Scientist: The target is a bacterial regulatory protein, or possibly one domain of it. Where does our 72-residue minibinder sit?

Target sequence: MMISIGYRNYLLAERIVAIVSPETRPTRNLIAGAKERGMLVDATMGKKTKSVIVTNSNHVVLSANSADTIVHRIEMSGEKIRVDEEN

Starting binder: MSLEEELKKVFRDGVKVWRYTNRRRGEEAIVRNALEAFDYLWEAFNGGKLSEEERERLKRLLRRFVLEALRR

In silico complex, binder last:
Amino acid sequence: MMISIGYRNYLLAERIVAIVSPETRPTRNLIAGAKERGMLVDATMGKKTKSVIVTNSNHVVLSANSADTIVHRIEMSGEKIRVDEEN
Amino acid sequence: MSLEEELKKVFRDGVKVWRYTNRRRGEEAIVRNALEAFDYLWEAFNGGKLSEEERERLKRLLRRFVLEALRR
């Protein structure tokens, strides 16, 4: 199931290991480490990061959609419905 | 903030995601995903200071937290 994370960016929901808060110390460390390894995906298009997604491929994805927005999309879609790219 | 509180805050919303992405695989798969995410994040939590005993204690806490959240 593909989930929109904003700005025509999609992520297969099955690949999400965690959605974590951008404003915690462990998350800031996570982002810095992923950037150093070349495993950071910035999907914010320059907007404020509102959620941080960890994938089963060890990538860290920055999204301008809140965690609540992403979770709501997953809950409403029933995991099998492609979500449009509108914000 | 304590490590336990940080751990719960870090993963609070992730349980909702796992509930839907792993519903066919059950609670054990969701717990395994959470523990894998914790292993990935261990360096971010540890900062090089925590023992293996503390790691195991946090994993047991995370397991309990995830199961409780799923059963709400």
């Amino acid at each position: 199931m593909m989930i929109s994370i904003g700005y025509r960016n999609y992520l297969l929901a099955e690949r999400i290991v965690a959605i974590v808060s951008p404003e915690t110390r462990p998350t800031r460390n996570l982002i810095a480490g992923a950037k150093e390894r070349g495993m950071l995906v910035d999907a914010t298009m320059g907007k404020k990061t509102k959620s941080v997604i960890v994938t089963n491929s060890n990538h860290v994805v920055l999204s301008a959609n809140s965690a609540d927005t992403i979770v709501h999309r997953i809950e409403m879609s029933g995991e099998k419905i492609r979500v449009d790219e509108e914000n | 903030m304590s490590l336990e509180e940080e751990l719960k805050k870090v993963f609070r919303d992730g349980v909702k995601v796992w509930r839907y992405t792993n519903r066919r695989r059950g609670e054990e798969a969701i717990v395994r995903n959470a523990l894998e995410a914790f292993d990935y994040l261990w360096e971010a939590f540890n900062g090089g200071k925590l023992s293996e005993e503390e790691r195991e204690r946090l994993k047991r806490l995370l397991r309990r937290f995830v199961l409780e959240a799923l059963r709400r």

Colleague: Its first helix lies along the target strand from Val17 to Val20, reaching Ile74 and Glu75. Its second covers target Pro26 and Leu30. All structures and binding changes here are computed predictions, not laboratory measurements.

Scientist: What does Arg23→His do? That binder arginine has no lasting target contact.

Colleague: Predicted binding is essentially unchanged. Histidine finds no steady partner either, so the parent sequence stays.

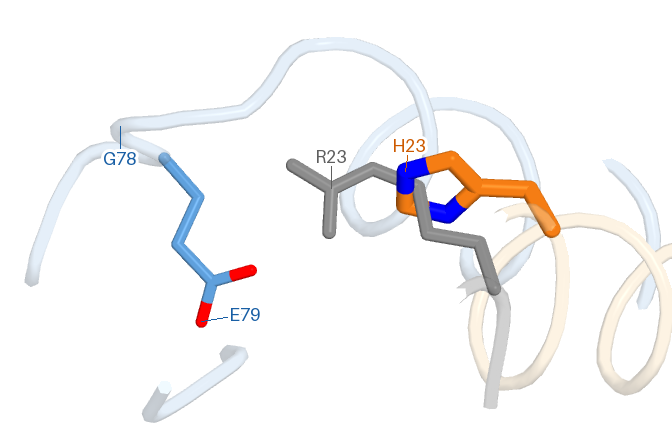
Arg23→His near target Gly78 and Glu79, with the old side chain gray, the new orange and target residues blue. The close-ups each come from a single predicted structure, whose polar contacts are dashed; some don't hold up in repeat predictions, and the text doesn't count them.

Scientist: And Ala44→Asn with Phe45→Ser? Both original residues touch target Pro26, while the alanine also meets Leu30 and hydrogen-bonds through its backbone to Asn29.

Colleague: That design ranks worse, with no reliable placement. Asparagine may crowd the target helix, or serine may leave the proline uncovered.

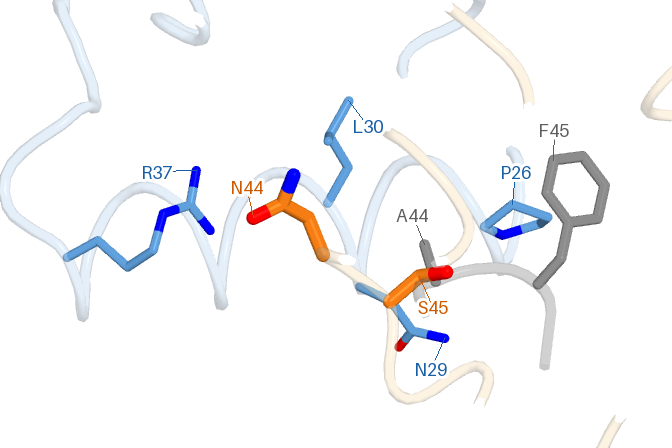
Ala44→Asn and Phe45→Ser, overlaid on the parent pose, with target Pro26, Asn29, Leu30 and Arg37.

Scientist: Suppose Ala44→Asn comes with Glu6→Asn, replacing a glutamate that salt-bridges target Arg25 and touches Pro26?

Colleague: Predicted binding is reduced, and the pose is uncertain. The recurring Asn44 is suspect, though losing the charge pair could also matter.

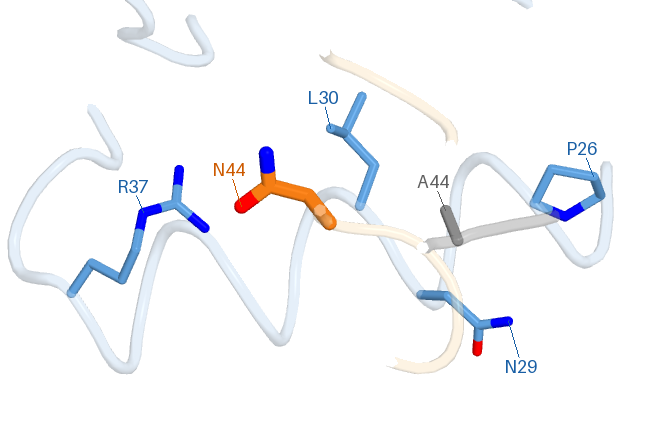
Ala44→Asn, overlaid on the parent pose, with target Pro26, Asn29, Leu30 and Arg37.

Scientist: Binder Tyr20 rests against target Ile74 and Glu75. What about Tyr20→Trp?

Colleague: It ranks about the same and isn't kept. Tryptophan meets the same residues, suggesting either aromatic side chain serves.

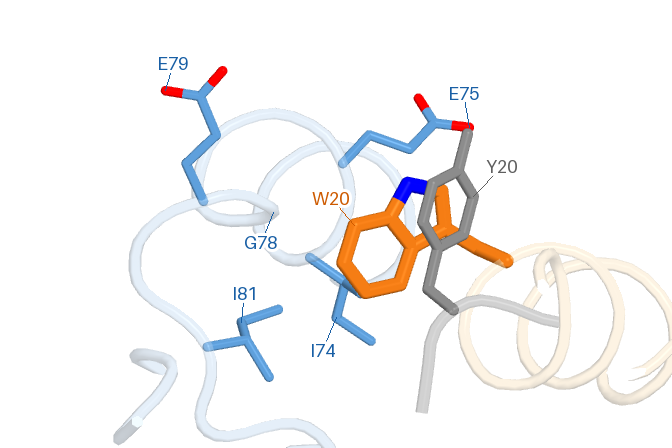
Tyr20→Trp with target Ile74, Glu75 and Glu79.

Scientist: How about Lys9→Arg with Gly14→Val? The lysine contacts target Thr24, and the glycine grazes Ile19.

Colleague: The pair is expected to hurt. No dependable pose emerges, but branched valine may be too bulky so near the strand.

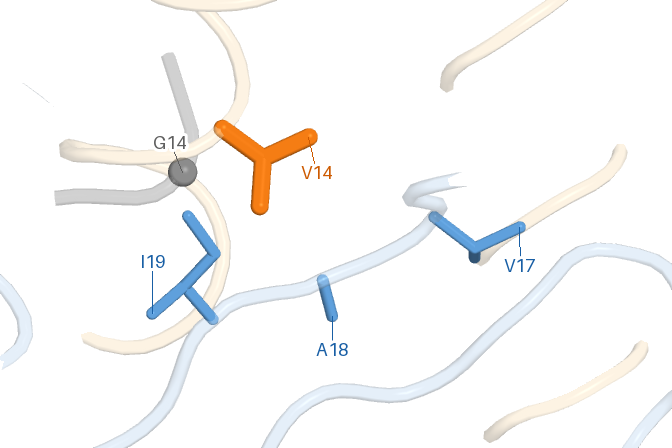
Gly14→Val with target Val17, Ala18 and Ile19.

Scientist: What of Ala44→Trp alone, where alanine meets target Pro26, Asn29 and Leu30?

Colleague: It underperforms in silico, leaving the placement unclear. Together with the asparagine designs, this suggests little room at position 44.

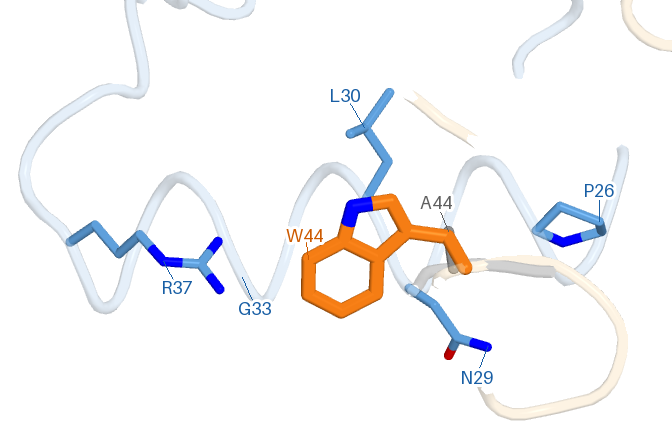
Ala44→Trp with target Pro26, Asn29, Leu30 and Arg37.

Scientist: And Gly14→Ser with Arg25→Met? The glycine skims target Ile19, while binder Arg25 has no regular partner.

Colleague: Predicted binding is improved, and both swaps enter the parent sequence. Ser14 hydrogen-bonds to the backbone of target Ile19, whereas Met25 makes no lasting contact. A small hydroxyl can satisfy a strand edge as valine cannot, making serine the likelier contributor, though the swaps aren't separated.

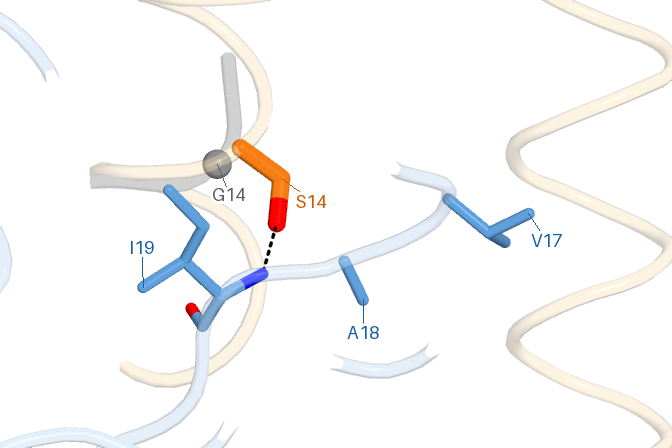
Gly14→Ser with target Val17, Ala18 and Ile19.

Scientist: Binder Trp18 hydrogen-bonds to the backbone of target Val17. What does Trp18→Ile do?

Colleague: It is predicted to weaken binding. The pose is unreliable, but isoleucine has no ring NH to donate that bond, a plausible cause.

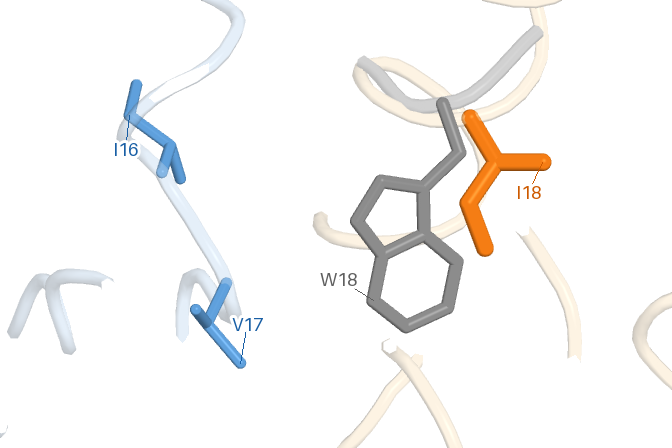
Trp18→Ile, overlaid on the parent pose, with target Ile16 and Val17.

Scientist: What about Val10→Ser with Ala37→Arg? The valine sits against target Val20, the alanine against target Val17.

Colleague: This design ranks worse and has no convincing placement. Either swap may put a polar group where the target prefers a nonpolar one.

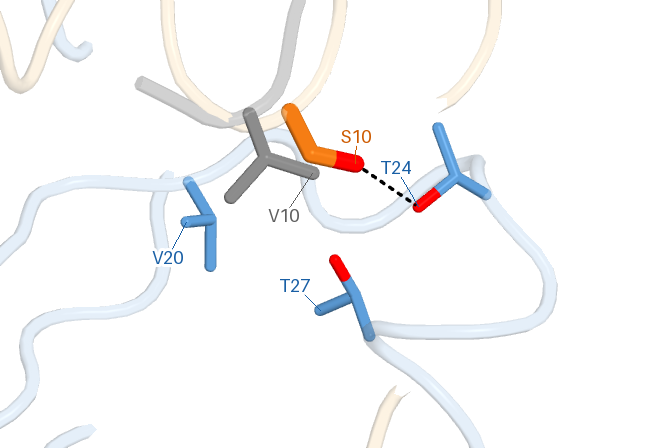
Val10→Ser with target Val20, Thr24 and Thr27.

Scientist: And Thr21→Leu, where threonine touches target Ala13?

Colleague: It outperforms the parent sequence in silico and is carried forward. Leucine only brushes target Ala13, Glu14 and Ile16, which hardly explains the gain. Elsewhere, binder Val10 gains a backbone hydrogen bond with target Ser21 and contact with Thr24 and Pro26, while binder Trp18 loses its packing against target Val17. Perhaps the helix settles differently.

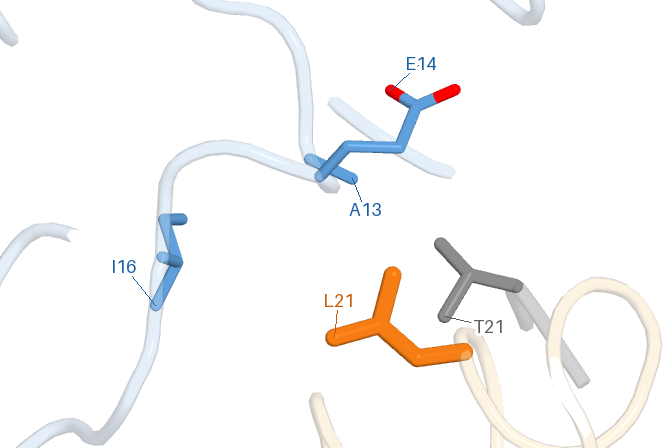
Thr21→Leu with target Ala13, Glu14 and Ile16.

Scientist: How does Asn33→Val with Leu41→Tyr fare? The asparagine meets target Val17, and the leucine lies against Pro26 and Leu30.

Colleague: Predicted binding is greatly reduced, with no trustworthy pose. Tyrosine may overfill leucine's space, although the other swap could share the blame.

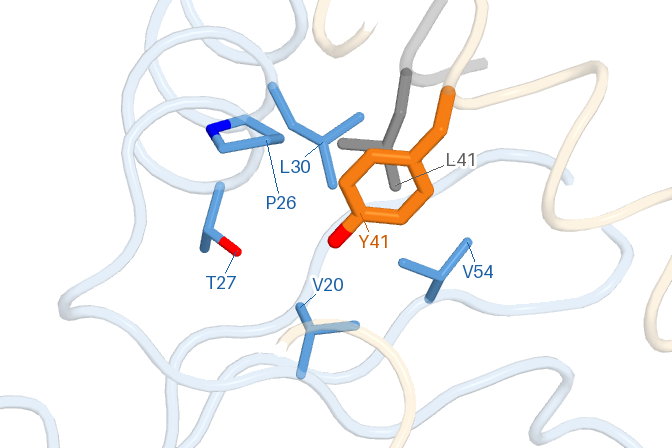
Leu41→Tyr with target Val20, Pro26 and Leu30.

Scientist: Consider Val10→Phe with Trp18→Phe. The valine contacts target Val20, Ser21, Thr24 and Pro26, and the tryptophan still bonds to target Val17.

Colleague: That ranks worse. Phe10 keeps only Val20 and Pro26 as partners, and Phe18 touches Val17 without a hydrogen bond. Nonpolar contact apparently doesn't replace the lost bonds to the target backbone.

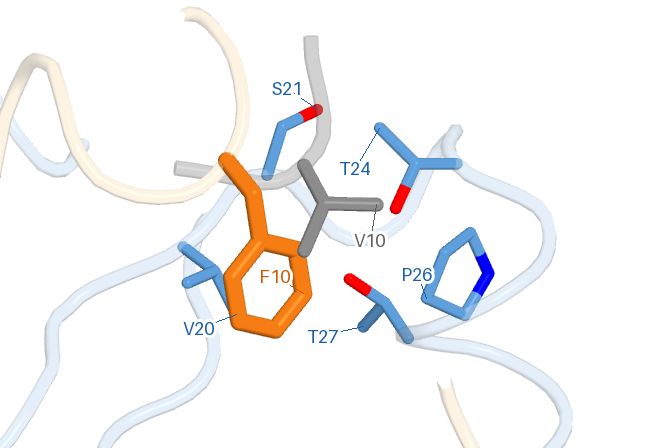
Val10→Phe with target Val20, Ser21, Thr24 and Pro26.

Scientist: And Tyr20→Phe with Arg24→Leu? The tyrosine contacts target Ile74 and Glu75, and the arginine salt-bridges Glu14.

Colleague: Together they are expected to hurt. Phe20 meets target Met1 and Ile74, while Leu24 touches Glu14 without pairing its charge. Binder Glu6 also loses its salt bridge, and Val10 its backbone bond, so lost polar interactions may be responsible.

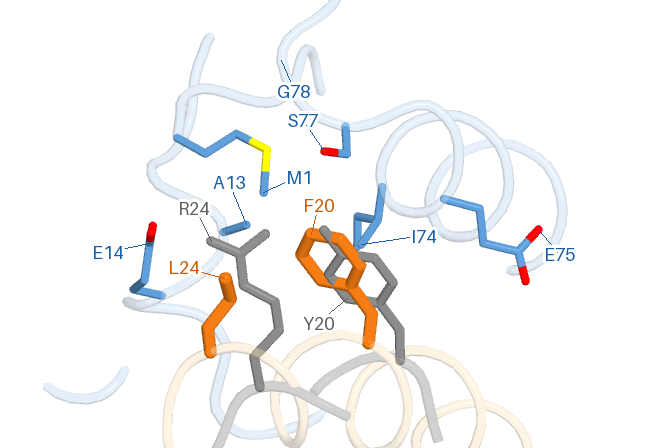
Tyr20→Phe and Arg24→Leu with target Met1, Glu14, Ile74 and Glu75.

Scientist: Binder Ala37 now lightly touches target Val17 and Ala18. What happens with Ala37→Gly?

Colleague: Predicted binding is reduced. Glycine holds no steady contact, and binder Val10 loses its bond to target Ser21. Alanine's methyl may both fill a small gap and stabilize its own helix.

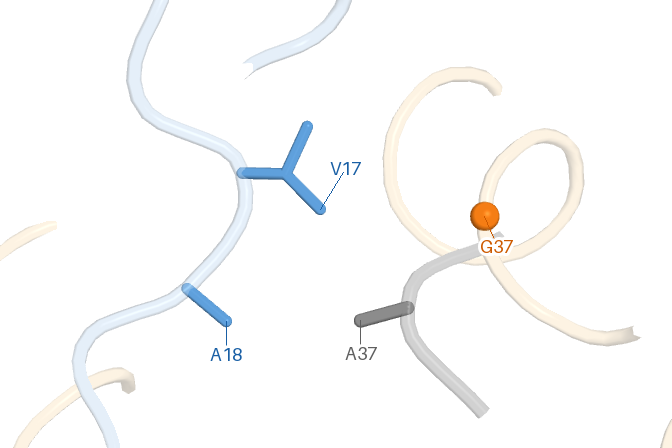
Ala37→Gly with target Val17 and Ala18.

Scientist: What about Arg32→Glu with Ala44→Gly? The arginine has no stable target contact. The alanine touches target Pro26 and Asn29, bonding to the latter through its backbone.

Colleague: This design ranks far better and becomes the parent sequence. Glu32 has no steady partner, and Gly44 merely grazes target Arg25, Pro26 and Asn29, so contacts don't explain the gain. Relief of crowding would fit the other position 44 designs, but the charge reversal may contribute.

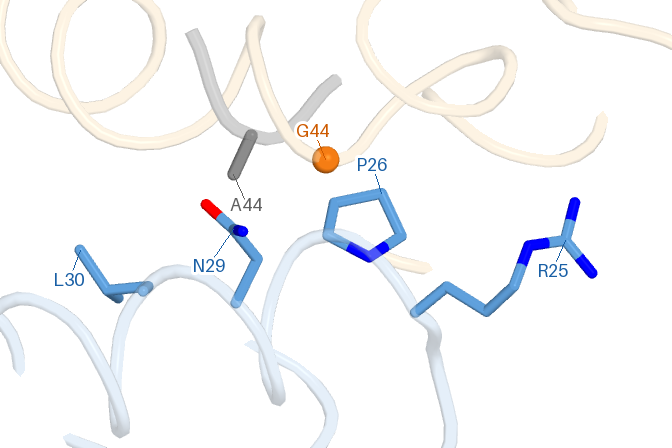
Ala44→Gly with target Arg25, Pro26, Asn29 and Leu30.

Scientist: And Val10→Glu with Trp18→Ile? The valine lies against target Val20, Thr24 and Pro26 and bonds to Ser21, while the tryptophan bonds to Val17.

Colleague: The pair is predicted to weaken binding sharply. Glu10 keeps the backbone bond and adds hydrogen bonds to target Thr24 and Thr27, but Ile18 loses steady contact, and binder Phe11 leaves target Ala18 and Val20. Partly burying a charge may compound the loss of tryptophan.

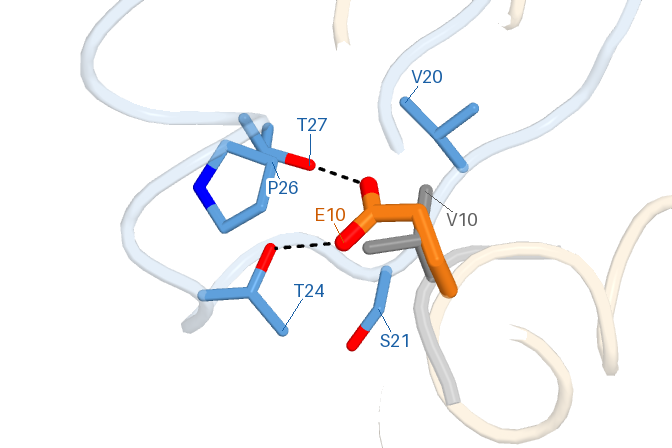
Val10→Glu with target Val20, Ser21, Thr24, Pro26 and Thr27.

Scientist: Which design comes out best overall?

Colleague: The one carrying Gly14→Ser, Thr21→Leu, Arg25→Met, Arg32→Glu and Ala44→Gly. It ranks far better than the start, with a confidently predicted interface.

Final binder: MSLEEELKKVFRDSVKVWRYLNRRMGEEAIVENALEAFDYLWEGFNGGKLSEEERERLKRLLRRFVLEALRR

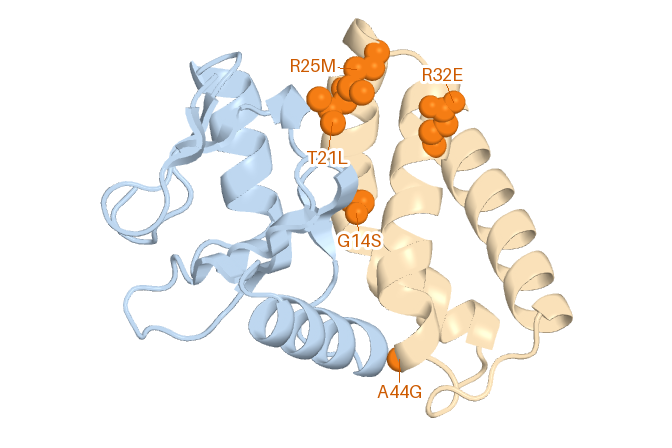
The final complex, with the target pale blue, the binder pale orange and side chains that differ from the start as orange spheres.

Scientist: So what does this target want from a binder?

Colleague: The predictions favor hydrogen bonds to the backbone in and beside its strand: binder Ser14 to target Ile19, Trp18 to Val17, and Val10 to Ser21. Around these, they favor nonpolar packing, with binder Val10, Phe11 and Val17 along the strand, and Tyr40, Leu41 and Phe45 over the target's Pro26 and Leu30 patch.

Binder position 20 takes tyrosine or tryptophan, 21 prefers leucine to threonine, 37 suits alanine, and 44 appears best kept tiny. In the final model, binder Glu6, Lys16 and Arg24 pair with target Arg25, Asp68 and Glu79, respectively.

The predictions disfavor bulk at 44, glycine at 37 and giving up Trp18. Less certainly, because those swaps come in pairs, they argue against replacing Val10, enlarging Leu41, putting valine at 14 or removing the salt bridges.